# Side chains at a nanobody interface with HigA-1

The target was HigA-1, an antitoxin from Rhodospirillaceae. The site spanned a largely hydrophobic helical surface and the loops beside it. All structures and outcomes here came from computation, and none was measured in an experiment.

Target sequence: MYKLNREPTHPGVILKEFFLEPNNISVLAFAAEAGLSRKHLSQIVNGHAGITPDTAVRIAAVIGNTAQFWMNGQTAYDLWHAEKRLAEGKPVRRNAFAIKRRDEAA

Starting nanobody (VHH) sequence: QVQLQESGGGLVQAGGSLRLSCAVSGSISGIDLMGWYRQAPGKQREFVASIFNDGGTRYRDSVKGRFTISRDNAKNTVYLQMNSLKPEDTAVYYCNAISWIRPSPDGTNAYWGQGTQVTVSS

Modelled complex:
Amino acid sequence: MYKLNREPTHPGVILKEFFLEPNNISVLAFAAEAGLSRKHLSQIVNGHAGITPDTAVRIAAVIGNTAQFWMNGQTAYDLWHAEKRLAEGKPVRRNAFAIKRRDEAA
Amino acid sequence: QVQLQESGGGLVQAGGSLRLSCAVSGSISGIDLMGWYRQAPGKQREFVASIFNDGGTRYRDSVKGRFTISRDNAKNTVYLQMNSLKPEDTAVYYCNAISWIRPSPDGTNAYWGQGTQVTVSS
């Protein structure tokens, strides 16, 4: 039976706790610079809405990093939740059509 | 698990320099962001500098031009070179790491060191 690790932190919470709060940047001010509504950014930083590619590009532009950084965080969060749903739902046969390794093909 | 160990803090006169080190147990390659934060007594923890896995850096405005963050992947270590130190830089300095794919058992994908004291006398 698959055993889940601890739920990863939503990337919006990381944005708030490591990029906004330590620099005294309000949600209102950041949303204005990123061209996001205050409500939408509030949902993101509280973990209630995901970071989409369009939003990731805007956040990265204001922060000065890459959209890929934010998408990696969202992907990790979403994959954990997908694995949780799989573990709690209808089981799958792992490796049912496993890819044949090269040394086994010989 | 990622464990972080800071070193290099101490007492220094204003205008002096210190170099902080943060050694990462295991490989640094699974870490998406490394950074330094500081906290003075009675104040909120504040951002100092960070370095992304692609080498991009960010600095608090008050330390730009004085502090330099760098990374040595071969040694699994991140450094903070602190020049032209001021009494206002006095704080406990914490190394921080964020890994999206290696969740912290005690934190929110975030790993923290124990801190190293930096004291800048006038």

Numbering runs sequentially along each chain, without an antibody numbering scheme. Substitutions were always in the binder, and each mutant was built from and compared with the running best, initially the starting design.

## The CDR loops and the target's aromatic surface

Mutant 1 combined D32I and R58E, and predicted affinity decreased sharply. D32 in CDR1 had rested against target F69, and R58 in CDR2 against target F19 and I63. The mutant could not be placed reliably, so it was unclear whether losing one charge or reversing the other mattered more.

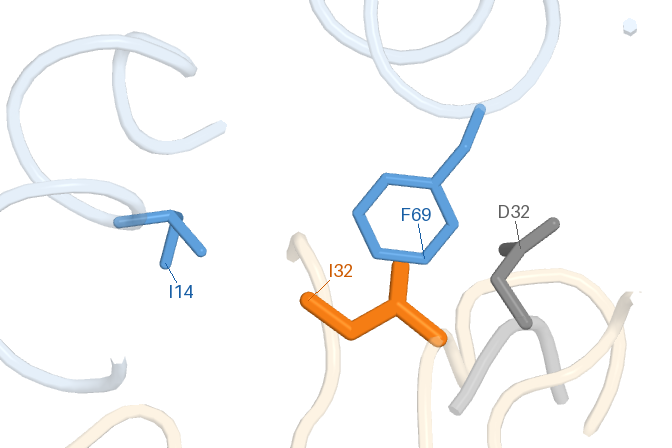
D32I beside target I14 and F69, with the old side chain gray, the new one orange and target residues blue. Here and below, any dashes link polar atoms that lie close in one sampled model; the description keeps to bonds found in a majority of the models.

Mutant 2, with T108L and A110L in CDR3, ranked far lower. L108 formed a backbone hydrogen bond to target T9, which threonine had only grazed, and L110 reached target I14 while keeping alanine's contact with F18. These added contacts did not explain the decline.

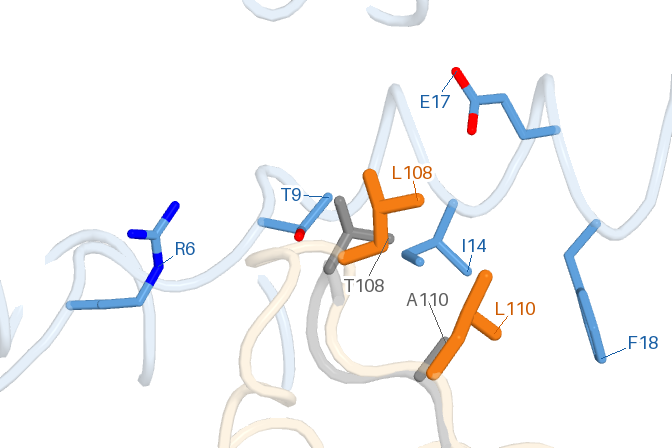
T108L and A110L near target R6, T9, I14, E17 and F18.

W100Y and G107S, the CDR3 substitutions of mutant 3, brought a large decrease in predicted affinity. W100 had nestled among target P11, I14, F69, N72 and G73, hydrogen bonding to the F69 backbone, whereas G107 had only brushed target R6. No dependable pose emerged. Tyrosine may have filled the tryptophan's space poorly, though serine could also have restricted the loop.

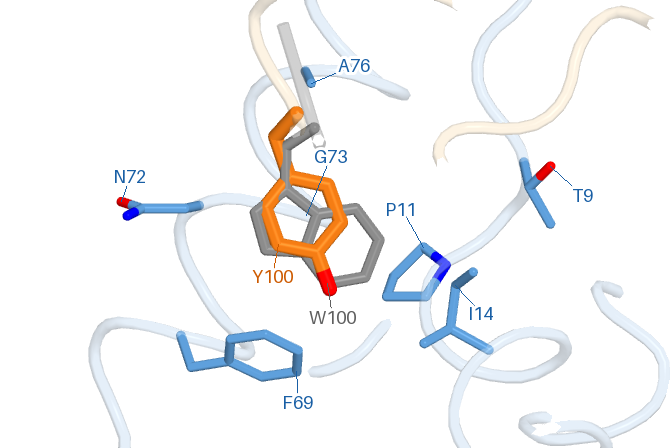
W100Y among target P11, I14, F69, N72 and G73.

Mutant 4 carried L33R, D54V and R58S, and ranked lower. R33 in CDR1 kept leucine's contacts with target F19 and F69 but brought a charge to that nonpolar surface. Position 54 in CDR2 still only skimmed target T66. The short S58 lost hold of target F19 and I63, another plausible cost.

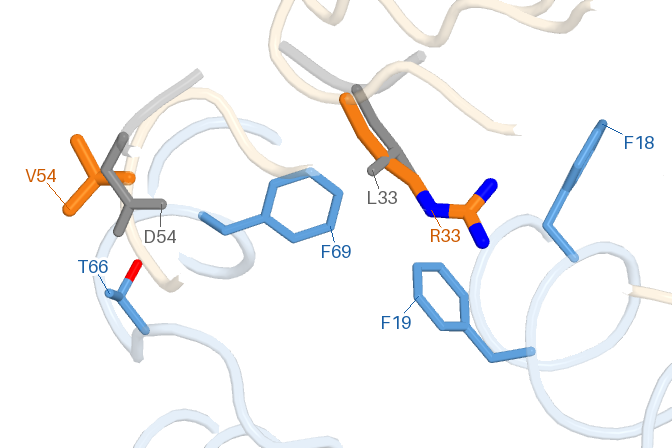
L33R and D54V with target F18, F19, T66 and F69.

With F52S, R58M and T108S, mutant 5 decreased predicted affinity. F52 in CDR2 had lain against target F19, N65 and F69, and serine kept none of this. M58 retained target F19 but not I63, while S108 remained peripheral. Binder D54 gained a hydrogen bond to target T66, but framework Y37 lost its bond to the target F18 backbone. Reduced hydrophobic packing in CDR2 was a likely contributor.

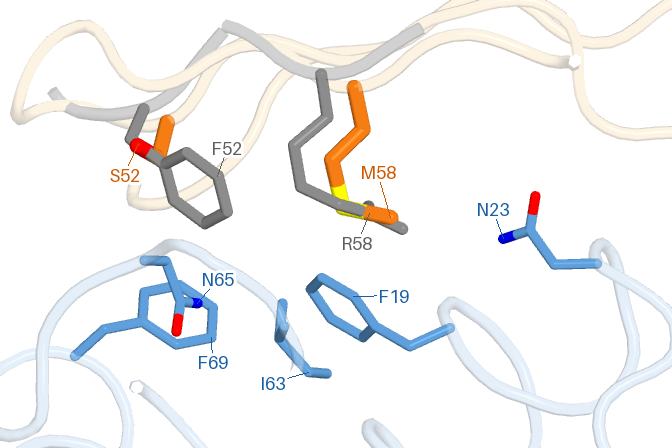
R58M and F52S facing target F19, I63, N65 and F69.

Mutant 6 paired P105W with T108S in CDR3 and ranked about level with the running best, which stayed in place. W105 made a backbone hydrogen bond to target R6, where proline had made only glancing contact, and S108 lightly touched target T9. This edge of the interface seemed tolerant of a large ring.

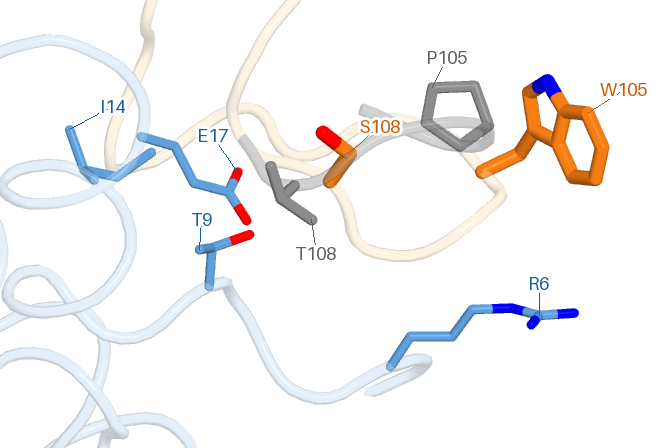
T108S and P105W near target R6 and T9.

Predicted affinity fell steeply for mutant 7, R58N with I98W, which had no trustworthy pose. I98 in CDR3 had fitted against target I14 and F18, where tryptophan may have been too bulky. Asparagine also offered less nonpolar surface to target F19 and I63 than arginine's long stem.

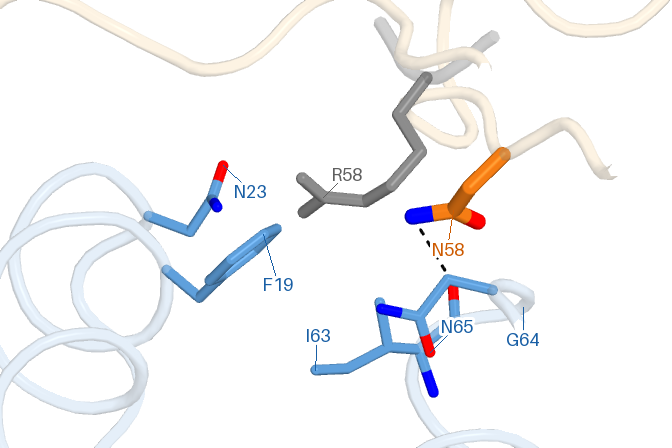
R58N beside target F19, I63, G64 and N65.

D32Y and N109Y placed mutant 8 far lower in the ranking. N109 in CDR3 had contacted target P8 and T9 and hydrogen bonded to the T9 backbone, while D32 had met target F69. Either tyrosine could have crowded its neighbors, but the complex was too uncertain to tell.

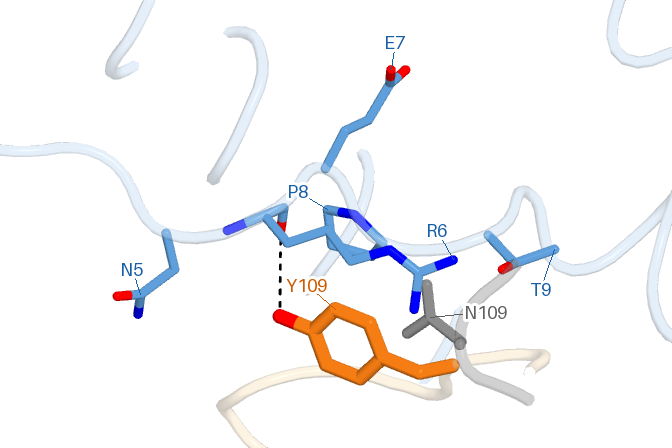
N109Y alongside the target loop from N5 to T9.

Mutant 9 joined L33P to W100Y, and predicted affinity dropped heavily, with no credible pose. Proline could have distorted CDR1 where leucine had met target F19 and F69. W100Y had now accompanied large declines with two different partners, suggesting a need for tryptophan without proving it.

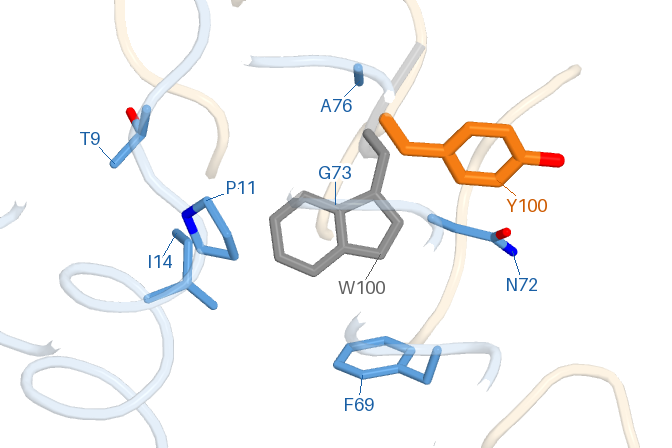
W100Y near target P11, I14 and F69, with the mutant laid onto the earlier design's pose.

## CDR3 and CDR2 along the target's loops

Mutant 10 introduced T108E and A110G, and predicted affinity increased. Neither new residue held a lasting target contact, although A110 had touched target F18. Between them, N109 gained a hydrogen bond to target E17 and contact with F18, giving up P8 and the T9 backbone bond. Binder Y37 also lost its hydrogen bond to target F18. Glycine's flexibility may have let the loop settle differently, though its effect was not separable from glutamate's. This became the running best, carrying both substitutions forward.

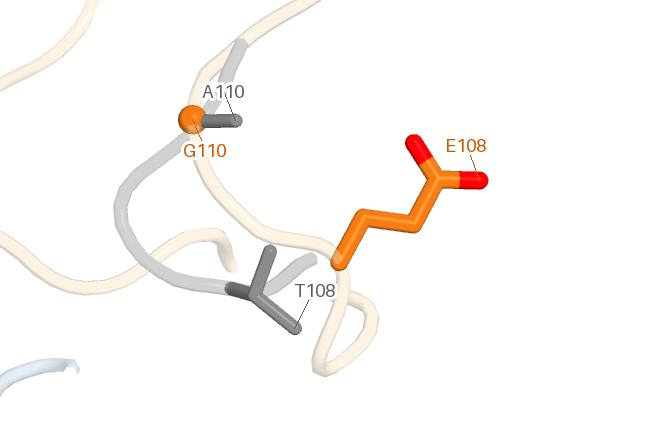
T108E and A110G, with the old binder laid onto the new pose and no target residue close enough to draw.

G56R in CDR2, with R102L and D106P in CDR3, made mutant 11 rank much lower. G56 and R102 had no persistent target contacts, and D106 only grazed target R6, so lost contacts offered little explanation. The mutant lacked a reliable pose, perhaps because loop shape was disturbed.

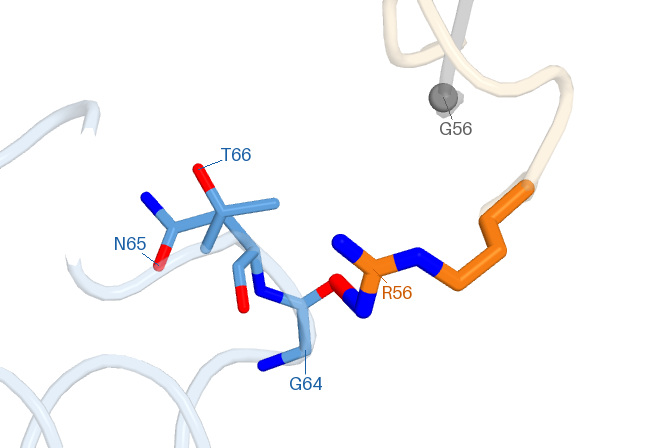
G56R near target G64, N65 and T66.

Mutant 12, F52Y with D106P, ranked higher. Y52 preserved the ring's contacts with target F19, N65 and F69 and added a hydrogen bond to N65. P106 settled against target R6, and binder P103 reached target N5, possibly because proline steadied the loop. Binder Y37 regained its bond to the target F18 backbone. Both substitutions entered the running best, and the result suggested that D106P alone had not caused mutant 11's decline.

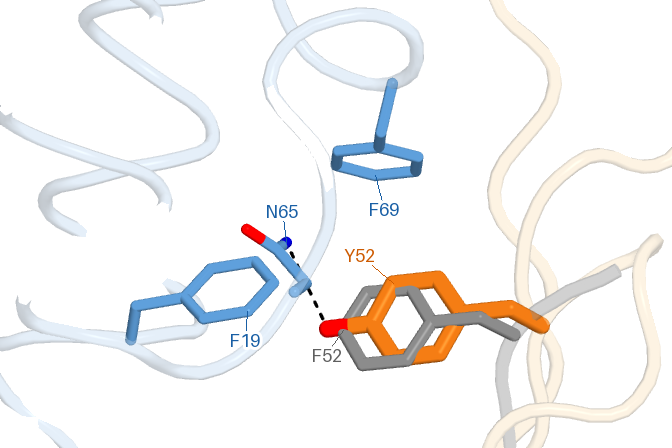
F52Y against target F19, N65 and F69.

Predicted affinity was essentially unchanged in mutant 13, which combined the reversion Y52F with N109V. F52 kept the ring contacts without the hydrogen bond to target N65. V109 retained target F18 but lost asparagine's hydrogen bonds to T9 and E17, and the binder's Y37 bond disappeared too. These polar contacts appeared dispensable, unless other effects offset their loss. The running best was kept.

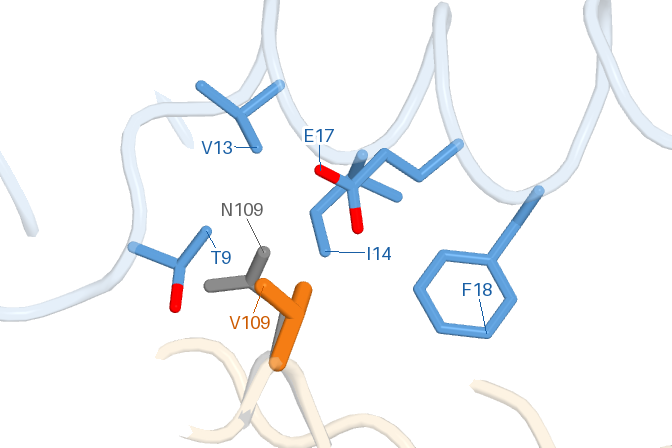
N109V near target T9, I14, E17 and F18.

## Around target F18, F19 and F69

Mutant 14, bearing D32R and I98Y, ranked far lower and yielded no convincing pose. Arginine reversed the charge of a residue lightly touching target F69. Tyrosine, like tryptophan earlier, may have been too large for isoleucine's place against target I14 and F18.

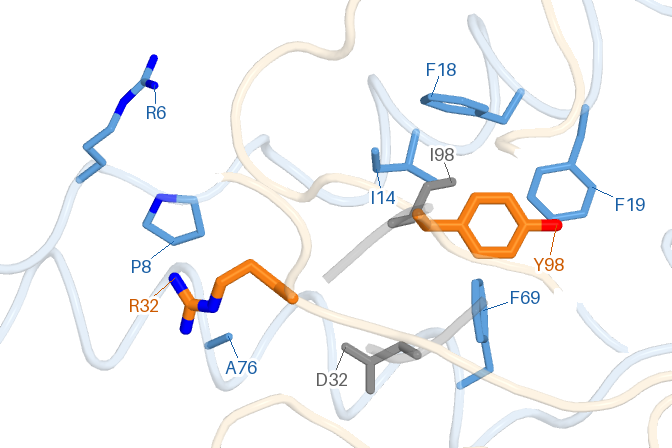
I98Y and D32R with target residues including I14, F18 and F69.

For mutant 15, D32E with I101A, predicted affinity decreased. The longer E32 pressed more fully against target F69, while A101 in CDR3 lost isoleucine's faint contact with target A76. Bringing a carboxylate against an aromatic ring may have been unhelpful, but the contacts did not settle the cause.

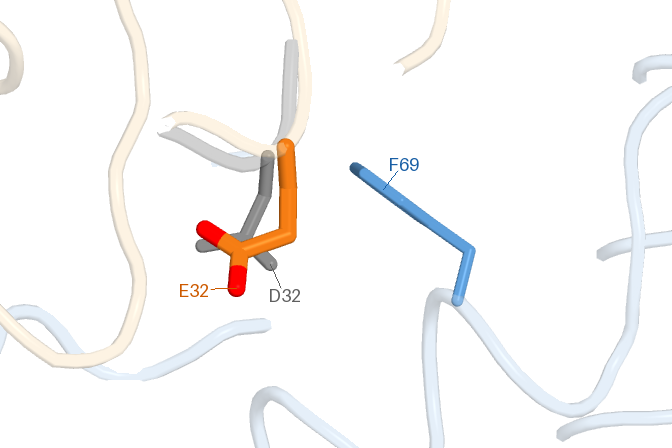
D32E next to target F69.

Mutant 16 brought together Y52F, R58I and I98L, and predicted affinity rose. F52 kept its ring contacts but gave up the hydrogen bond to target N65. I58 held target F19 and I63 and added G64, without arginine's charge. L98 still met target I14 and F18, while binder L33 shifted from target F19 to F18. A better hydrophobic fit was plausible, though no substitution could be credited alone. All three passed into the new running best.

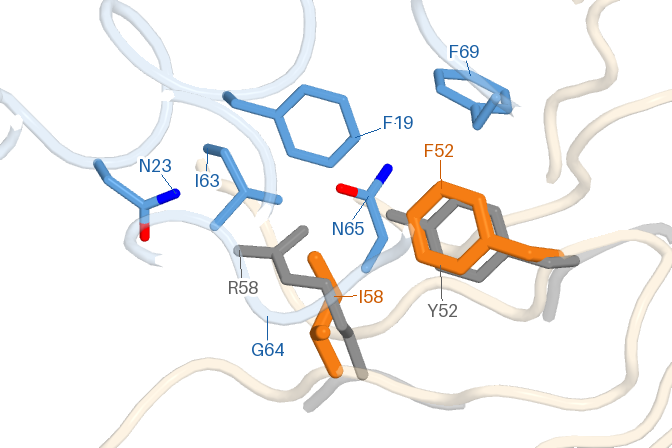
Y52F and R58I facing target F19, I63, G64, N65 and F69.

D32S and D54A left mutant 17 ranked far lower, with its placement unresolved. D32 had contacted target F69, and D54 had just brushed target T66. Removing both negative charges may have altered the loops or the electrostatic match.

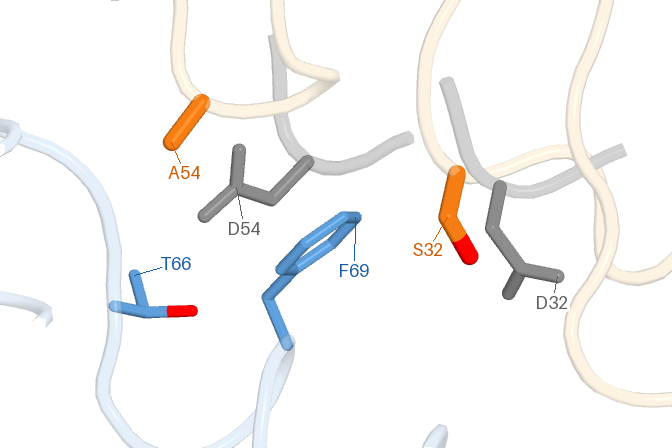
D32S and D54A near target T66 and F69.

## The whole interface

Mutant 16 was the overall best, ranking far higher than the start with a confidently predicted interface. It carried R58I, I98L, D106P, T108E and A110G, with position 52 back to phenylalanine.

Final sequence: QVQLQESGGGLVQAGGSLRLSCAVSGSISGIDLMGWYRQAPGKQREFVASIFNDGGTIYRDSVKGRFTISRDNAKNTVYLQMNSLKPEDTAVYYCNALSWIRPSPPGENGYWGQGTQVTVSS

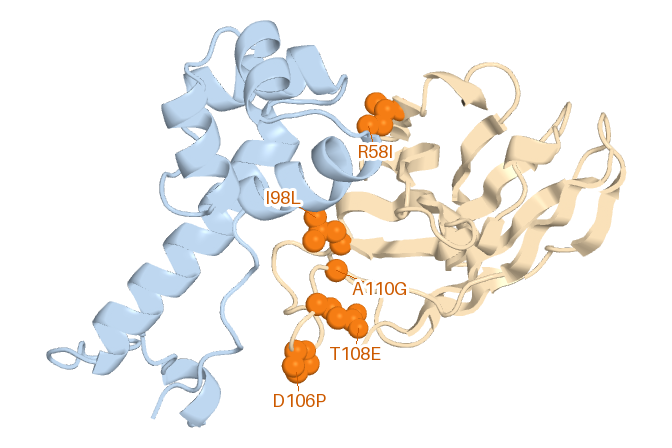
The final complex, with the target pale blue, the binder pale orange and side chains that differ from the start as orange spheres.

The predictions favored close hydrophobic coverage of target I14, F18, F19 and F69. On the binder, that meant tryptophan at 100, an aromatic ring at 52, leucine at 33, and medium aliphatic side chains at 58 and 98. Framework Y37, F47 and W112, never varied, covered target F18, P22 and N23. In CDR3, the preferred combination had proline at 106 against target R6, with glutamate at 108 and glycine at 110 flanking a position that accepted asparagine or valine.

The predictions argued against aromatic bulk at 98, tyrosine at 100, serine at 52 and short polar or acidic residues at 58. They also favored keeping D32, since every mutant that replaced it ranked lower. As substitutions always came in groups, these preferences remained inferences about modelled binding.